The target is Glyoxalase from Cytophagia, and the binder is an antibody Fv with a heavy chain (HC) and a light chain (LC), each numbered sequentially from its own first residue.

Target sequence: MQNTLETSPAEQIQNELLRPILKSQNGLILALFRHYLTKHKFNFARSSPEDQSVFIDHTLKKDQKFKNLMIGIIVGHFSAAQWQRYAPHEEELNRRIATMLIKRIDSQKAQLMG

Starting Fv, the first baseline: VH: QVQLTESGPGLVAPSQSLSITCTVSGFSLTSYNVHWVRQPPGKGLEWLVVILYQGSEDYNSALKSRLSISKDNSKSQVFLKMNSLQTDDTAMYYCARDNRFDYWGQGTTLTVSS VL: DIELTQSPATLSVTPGDSVSLSCRASQSIGSQLHWYQQKSHESPRLLIKYASLLESGIPSRFSGSGSGTDFTLSINSVETEDFGMYFCQQNVFTTITFGGGTKLEIK

Computed backbone of the complex, before any changes:
């Protein structure tokens, strides 16, 4: 068996529950982010790579309405048992969801160019 | 550290052409947009032109027939050219980084006078 | 082109006062509005990006709000170093324009 030196309960939930949901919802995640770009009139294709990454990062960290919408999409896939496992770690897991969304969107910037 | 420095002729006669250079350091012209902005004495700011990190250019439509921009990525230089100078082209000329102008040069003064 | 109208043109205040500066766009620009400070004989300095995001190194007494057409820069408890010109700027599509500026001066 592979020896993992330390895996927190939040990290276990992230790997076992959150990552599969984020992967299955990739198309919706990108569609919602494209809609957000349009509403905010952010010209992604004419922004530098640094500005693109700054805007993605800030949106998912500081726009609470959009952040909560995106978190809700992920949490909406939980069963009642999965919710019970998530709830004690909600604040940390919500930060991890935001980080994973940022990385997922940032790694697919080419699909946002046009 | 990030720095932009403008250099130009200072004083020119009407109908001549302007050539000014923005020399940058602390970042790559292949990763950031660079803009030119001018400010007549005692007046507001007027955007002139951008060269994007990938090389595309956008111009202030009122001035496009007189403006051109180019860059040399290996020399870290951006070049502004303006033809058919008139006295109302007298201004401080700035270069600035990215679309949110997070860094500005110190500016170079152009006086157009007969 | 998108026109930005700043008001008031001049704002005279005493250090310690709190102030709000207005920028109104002729059409919706979403959140694509940036605020700059320019002191006499200096280059402009970015204060607020994307309407409400404080630039790194800018004091927290500065804040921005608004979206669409109506935007506000607020300064809580003005300090003597804050006097100067303030400009808004939009960058929707390929068009970039600046507002005419608000001069913040000591009463």
């Amino acid at each position: 068996m592979q020896n993992t030196l330390e895996t927190s309960p939040a990290e276990q939930i992230q790997n076992e529950l959150l990552r599969p949901i984020l992967k299955s919802q990739n198309g919706l995640i990108l569609a919602l982010f494209r809609h957000y770009l349009t509403k905010h009139k952010f010209n992604f294709a004419r922004s530098s790579p640094e500005d693109q990454s700054v805007f993605i990062d800030h949106t998912l960290k500081k726009d609470q309405k959009f952040k909560n919408l995106m978190i809700g999409i992920i949490v909406g896939h939980f069963s009642a048992a999965q919710w019970q496992r998530y709830a004690p770690h909600e604040e940390e897991l919500n930060r991890r969801i935001a980080t994973m969304l940022i990385k997922r969107i940032d790694s697919q910037k080419a699909q946002l160019m046009g | 550290q990030v720095q932009l420095t403008e250099s130009g002729p200072g004083l020119v006669a009407p109908s001549q052409s302007l050539s000014i250079t923005c020399t940058v350091s602390g970042f790559s012209l292949t990763s950031y947009n660079v803009h030119w902005v001018r400010q007549p004495p005692g007046k507001g700011l007027e955007w002139l032109v951008v060269i994007l990190y990938q090389g595309s250019e956008d111009y202030n439509s009122a001035l496009k027939s007189r403006l051109s921009i180019s860059k040399d990525n290996s020399k870290s230089q951006v070049f502004l050219k303006m033809n058919s100078l008139q006295t109302d082209d007298t201004a401080m000329y700035y270069c600035a980084r990215d679309n949110r102008f997070d860094y500005w040069g110190q500016g170079t003064t152009l006086t157009v006078s007969s | 082109d998108i026109e930005l109208t700043q008001s008031p043109a001049t704002l005279s205040v005493t250090p310690g006062d709190s102030v709000s500066l207005s920028c109104r766009a002729s059409q919706s620009i979403g959140s694509q509005l940036h605020w700059y400070q320019q002191k006499s004989h200096e280059s402009p300095r970015l204060l607020i990006k994307y309407a409400s995001l404080l630039e790194s190194g800018i004091p927290s007494r500065f804040s921005g709000s608004g979206s669409g057409t109506d935007f506000t820069l607020s300064i809580n408890s003005v300090e003597t170093e804050d006097f100067g010109m303030y400009f808004c700027q939009q960058n929707v599509f390929t068009t970039i324009t600046f507002g005419g500026g608000t001069k913040l001066e000591i009463k």

All structures and binding effects described here are computed estimates, not measurements, and only experiments could confirm them.

The first variant is HC L52Q/D98Y/N99W. In the baseline, L52 in CDR-H2 rests against the target's R46. In CDR-H3, D98 H-bonds to target S48 while sitting close to the like-charged D51, and the N99 side chain H-bonds to the backbone of R46. The variant is a far poorer predicted binder, so the baseline stands. The model finds no pose it can trust, which leaves no new contacts to read. A likely reason is that two bulky aromatics replace small polar side chains in CDR-H3, though the three swaps can't be separated.

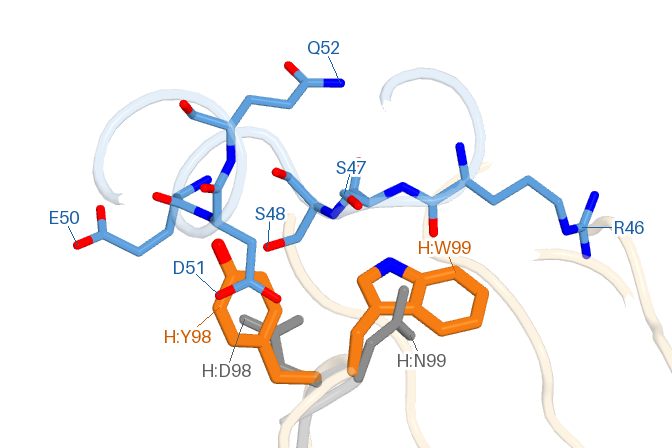
HC D98Y and N99W are laid onto the baseline pose near target R46, S47, S48, E50, D51 and Q52, with old side chains gray, new ones orange and target residues blue. Dashes in these pictures mark polar contacts in a single prediction; the text goes by what most predictions agree on, which may be fewer bonds.

Next comes HC Y32H/LC Q32I/LC T94R. HC Y32 in CDR-H1 lies against target E50. LC Q32 in CDR-L1 H-bonds to the backbone of H40 and touches K41 and F42, while LC T94 in CDR-L3 leans on R46. This variant is predicted to strengthen binding, and all three swaps enter the baseline. H32 keeps the E50 contact. I32 gives up the H-bond but reaches F55 as well as K41 and F42. R94 still touches R46 despite the like charge, and HC R100 loses its packing against D51. These mixed contacts don't show which swap helps.

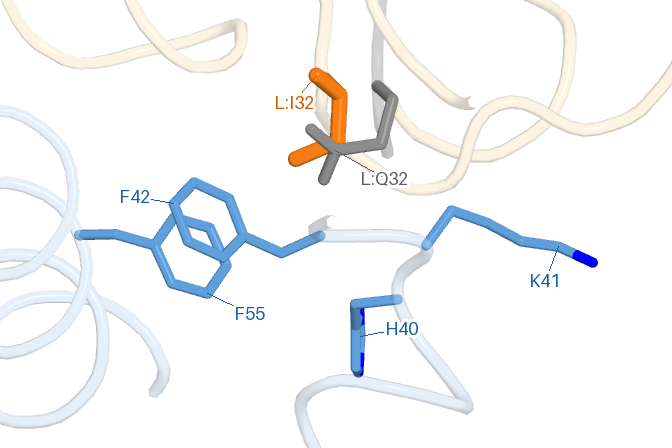
LC Q32I is shown beside target H40, K41, F42 and F55.

The variant HC Y53K/N99L returns to the heavy chain. Y53 in CDR-H2 covers target S48 and P49. N99 H-bonds through its side chain to the R46 backbone, and its own backbone H-bonds to D51. The pair is predicted to impair binding severely, and the baseline is kept. Again the model gives no dependable pose. Leucine can't replace the side-chain H-bond of N99, and lysine lacks the aromatic ring of Y53; either loss may contribute.

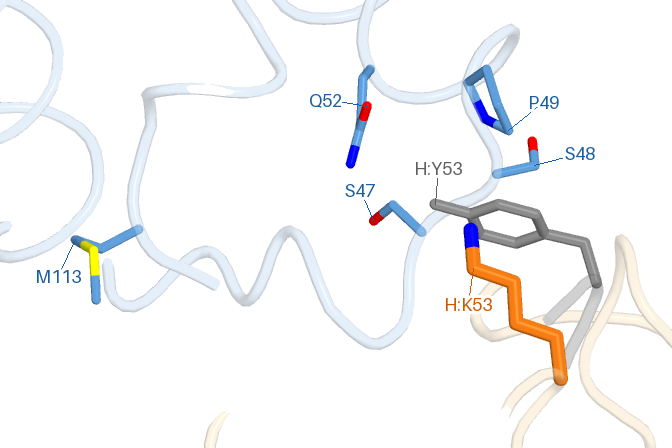
HC Y53K is shown beside target S47, S48, P49, Q52 and M113.

In HC D102N/LC I29V/LC S52N, the heavy-chain swap is in CDR-H3, where D102 sits near target E50, negative beside negative. LC I29 in CDR-L1 only grazes H40 and K41, and LC S52 in CDR-L2 just reaches H58. The variant is a better predicted binder and becomes the baseline. N102 now H-bonds to E50, V29 touches the same residues as before, and N52 adds a faint contact with K62. Removing the like charge beside E50 is the most plausible reason, although the light-chain swaps aren't tested apart from it.

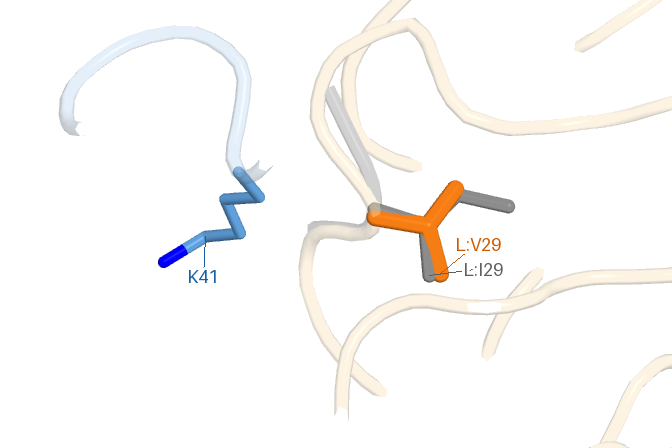
LC I29V is shown beside target K41.

HC D98T/LC S28A tests D98 with a small polar replacement. D98 H-bonds to target S48, with E50 and D51 both nearby; LC S28 in CDR-L1 has only a slight contact with K41. The variant is predicted to weaken binding and isn't carried forward. T98 H-bonds to D51 instead of S48, and HC H32 exchanges its packing on E50 for an H-bond. A28 behaves much like S28. The lost H-bond to S48 probably matters more than relief from the nearby acids.

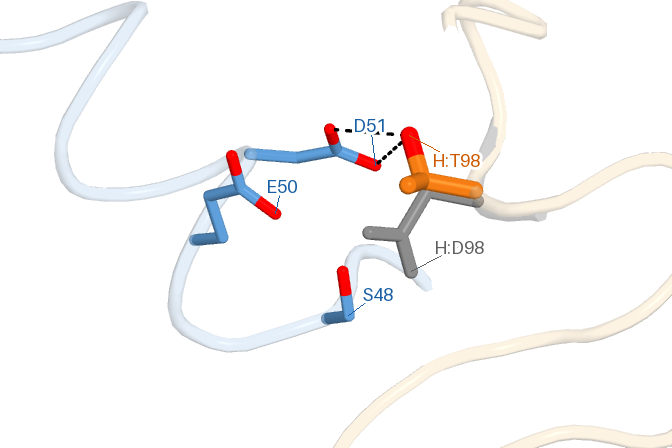
HC D98T is shown beside target S48, E50 and D51.

HC L52S/N99Q/LC G30H changes two heavy-chain contacts along with a glycine in CDR-L1. L52 rests on target R46, N99 makes its H-bonds to R46 and D51, and G30 lightly meets H40 and K41. The result is a poorer predicted binder, leaving the baseline unchanged. S52 hardly reaches R46. Q99 H-bonds to S47 rather than the R46 backbone, though it keeps the backbone H-bond to D51. H30 gains contact with H40 and K41, but LC S31 loses its backbone H-bond with H40. New contacts evidently don't make up for those lost, and the blame can't be assigned to one swap.

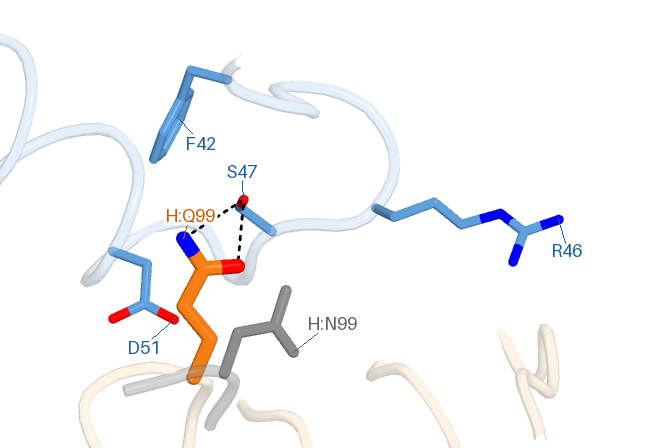
HC N99Q is shown beside target F42, R46, S47 and D51.

With HC D98K/LC Y50L, the charge at D98 is reversed and an aromatic in CDR-L2 is removed. D98 has its S48 H-bond and acidic neighbors, while LC Y50 lies against target F42, V54 and F55. The change is predicted to be very harmful, so neither swap is kept. No reliable pose emerges. Lysine might have been expected to suit E50 and D51, but any such gain doesn't rescue the pair; losing the Y50 ring may be part of the cost.

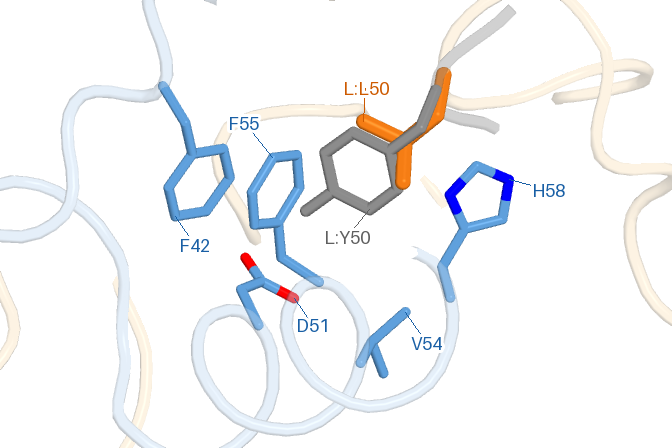
LC Y50L is shown beside target F42, D51, V54, F55 and H58.

HC H32Y/E57T puts the original tyrosine back in CDR-H1 and removes an acid from CDR-H2. H32 packs against target E50, and E57 makes only slight contact with R46. The two swaps together are predicted to be harmless, with no clear gain, and the baseline stays. Y32 keeps the E50 packing and adds an H-bond, while T57 remains at the edge of R46. Both ring-bearing side chains seem to suit position 32.

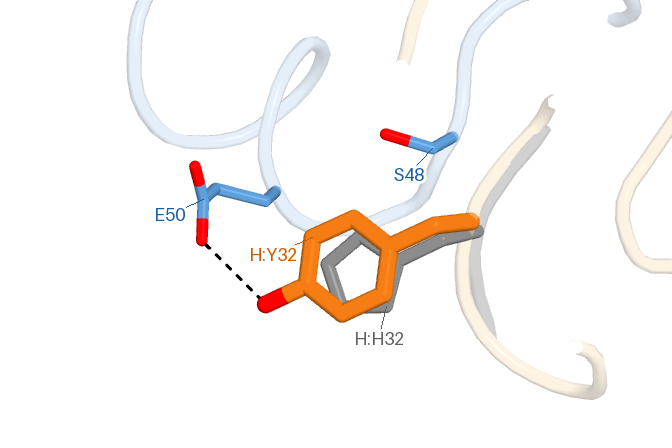
HC H32Y is shown beside target S48 and E50.

HC N33D/L52Y/LC S28R alters the two heavy-chain residues that meet R46. The N33 side chain, in CDR-H1, H-bonds to the target's R46 backbone, L52 packs on R46, and LC S28 hovers near K41. This is predicted to weaken binding, and the baseline is retained. D33 moves its H-bond to the S48 backbone and now sits near D51. Y52 still covers R46, and R28 gains nothing clear. The new negative charge near D51 is a likely cause.

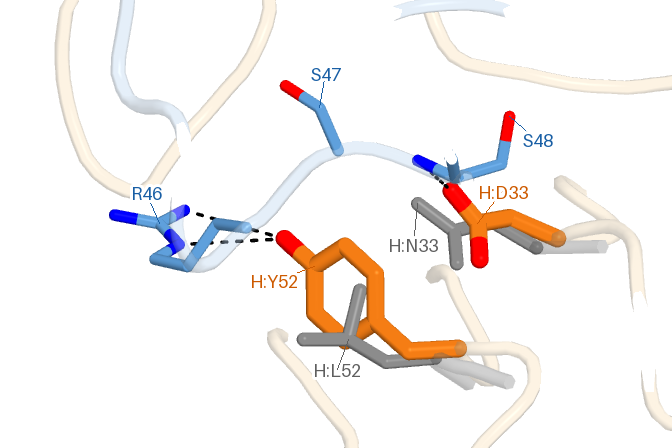
HC N33D and L52Y are shown beside target R46, S47 and S48.

LC L53G/V92A trims two hydrophobic side chains. L53 in CDR-L2 contacts target H58 and K62; V92 in CDR-L3 contacts K41. The smaller pair is predicted to improve binding and joins the baseline. G53 all but gives up its contacts, whereas A92 stays against K41. Nearby, LC I32 now also meets H40, and LC N52 packs on K62. Smaller side chains may let these neighbors settle better, but the contacts alone don't prove it.

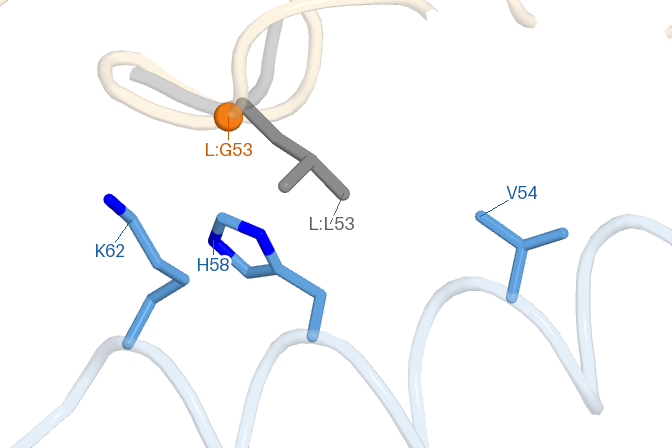
LC L53G is shown beside target V54, H58 and K62.

In HC R97H/D98R/LC G30N, the arginine in CDR-H3 effectively moves along by one position. R97 forms a salt bridge with target E50, D98 H-bonds to S48, and LC G30 skims K39, H40 and K41. The variant is a far poorer predicted binder and is set aside. R98 takes over the E50 salt bridge, but H97 has no lasting contact and the D98 H-bond to S48 is gone. N30 H-bonds to the H40 backbone, while LC S31 loses both of its H-bonds to H40. Keeping one salt bridge isn't enough to offset these losses.

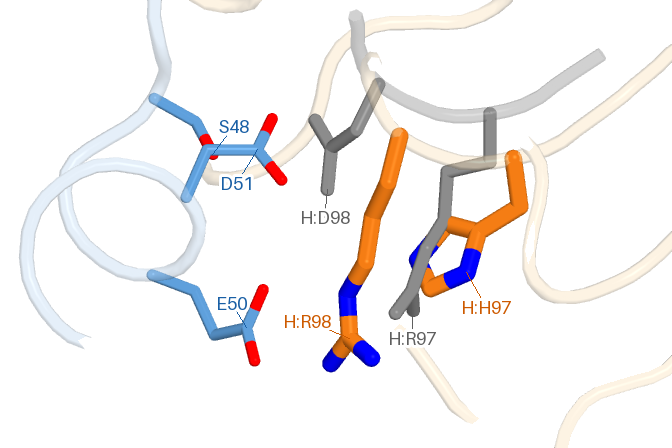
HC R97H and D98R are shown beside target S48, E50 and D51.

HC N33M/L52Y/LC Y50K touches both chains. N33 H-bonds to the R46 backbone and L52 packs on R46. LC Y50 covers target F42, F55 and H58, and its backbone H-bonds to H58. The variant is predicted to weaken binding drastically, so the baseline remains. The modelled complex has no trustworthy pose. M33 can't supply the polar side-chain H-bond of N33, and K50 lacks the aromatic ring of Y50, so either could be to blame.

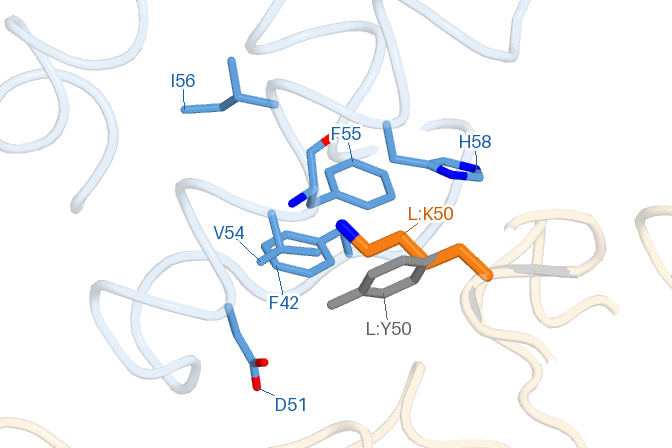
LC Y50K is laid onto the baseline pose near target F42, D51, V54, F55, I56 and H58.

HC S31T/LC I32Q/LC K49F combines a small CDR-H1 change with two light-chain swaps. S31 brushes target S48 and P49, I32 touches H40, K41, F42 and F55, and the framework residue K49 rests on V54. Predicted binding is essentially unchanged, and the baseline isn't replaced. Q32 regains the H-bond to the H40 backbone but loses contact with F55. F49 adds H58 to its V54 contact, while LC Y50 loses its backbone H-bond to H58. Gains and losses appear to balance.

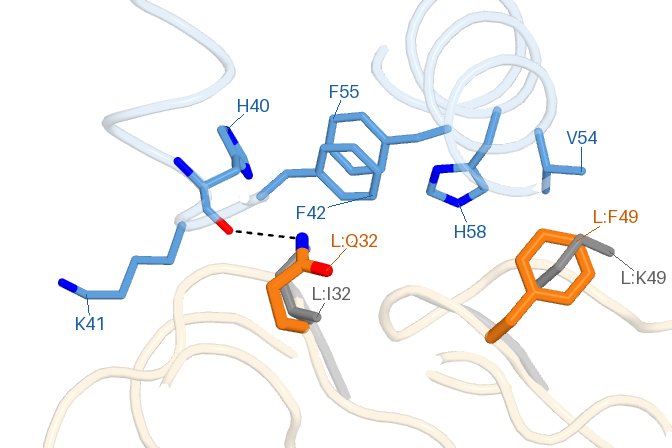
LC I32Q and K49F are shown beside target H40, K41, F42, V54, F55 and H58.

LC S28D/V29Y/I32V stays within CDR-L1. S28 and V29 sit at the margin of the contact with target H40 and K41, while I32 makes the broader contact just described. This variant is also predicted to be neutral, and the baseline holds. D28 and Y29 remain marginal at K41, V32 keeps only F42, and LC A92 drops its K41 contact. The predicted interface seems to tolerate a smaller hydrophobic footprint here.

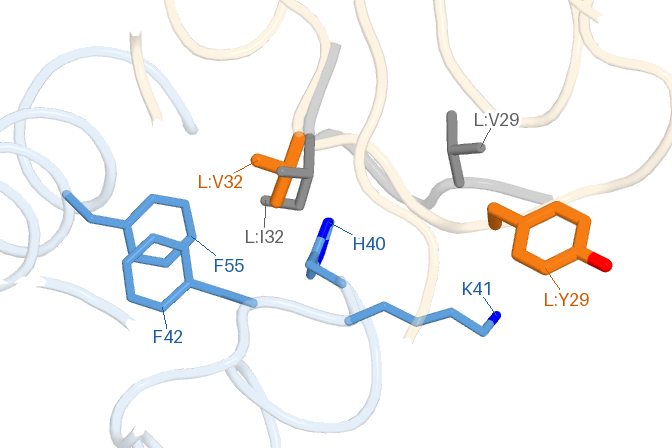
LC V29Y and I32V are shown beside target H40, K41, F42 and F55.

HC S56Q/LC F93S/LC I96F changes one CDR-H2 residue and two in CDR-L3. S56 and I96 have no lasting target contact, but F93 packs on target K41. Predicted binding again stays about level, and no swap is adopted. Q56 barely reaches R46, S93 loses K41, and F96 still contacts nothing. The F93 contact therefore looks dispensable, at least in this combination.

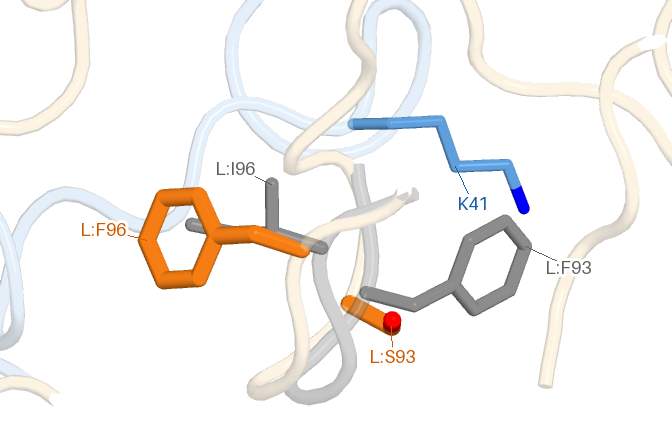
LC F93S and I96F are shown beside target K41.

The overall best design is therefore the baseline set by LC L53G/V92A, which also carries HC Y32H/D102N and LC I29V/Q32I/S52N/T94R. It is a far better predicted binder than the starting Fv.

Final Fv: VH: QVQLTESGPGLVAPSQSLSITCTVSGFSLTSHNVHWVRQPPGKGLEWLVVILYQGSEDYNSALKSRLSISKDNSKSQVFLKMNSLQTDDTAMYYCARDNRFNYWGQGTTLTVSS VL: DIELTQSPATLSVTPGDSVSLSCRASQSVGSILHWYQQKSHESPRLLIKYANGLESGIPSRFSGSGSGTDFTLSINSVETEDFGMYFCQQNAFRTITFGGGTKLEIK

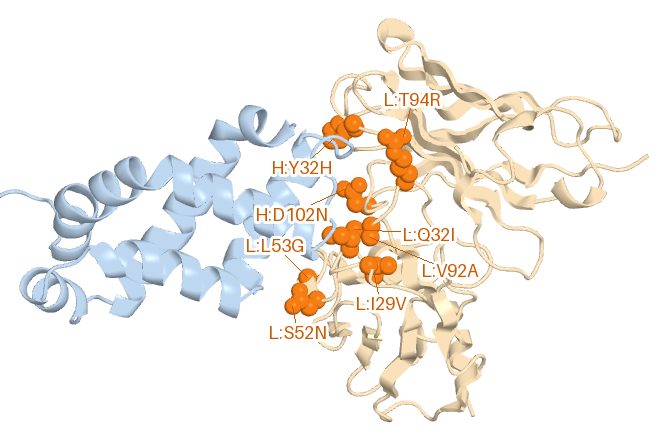
The whole final complex is shown with the target pale blue, the binder pale orange and the side chains that differ from the start as orange spheres.

For this target, the predictions favor a heavy chain that matches a polar, charged surface. D98 is the clearest case: Y, T, K and R all appear in poorer variants, and threonine fails with only a marginal light-chain swap beside it. The safest choice is to keep the aspartate and its H-bond to S48, even with E50 and D51 nearby. N33 and N99 both address the R46 backbone, and every replacement tried at either comes out worse, though always in company. Small, uncharged polar side chains look best there.

L52 against R46 and Y53 over S48 and P49 also seem worth keeping, with less certainty because their swaps are never isolated. R97 pairs with E50, and its one replacement falls in a much poorer variant. HC D58 bridges R46 and R100 bridges E50 and D51; neither is tested, but their charges fit. At HC 102, asparagine looks preferable to another acid beside E50.

On the light chain, Y50 is the residue to protect: leucine and lysine both coincide with collapsed predictions, which favors an aromatic against F42 and F55. Small residues at LC 53 and 92 are favored as a pair. HC 32 accepts histidine or tyrosine, and LC 32 accepts isoleucine, glutamine or valine, so neither explains the early gain by itself. Why R94 is tolerated near R46 remains unclear. Above all, avoid bulky or greasy swaps at N99, new acids near D51, and trading D98 for a positive charge in the hope of pairing with the acids.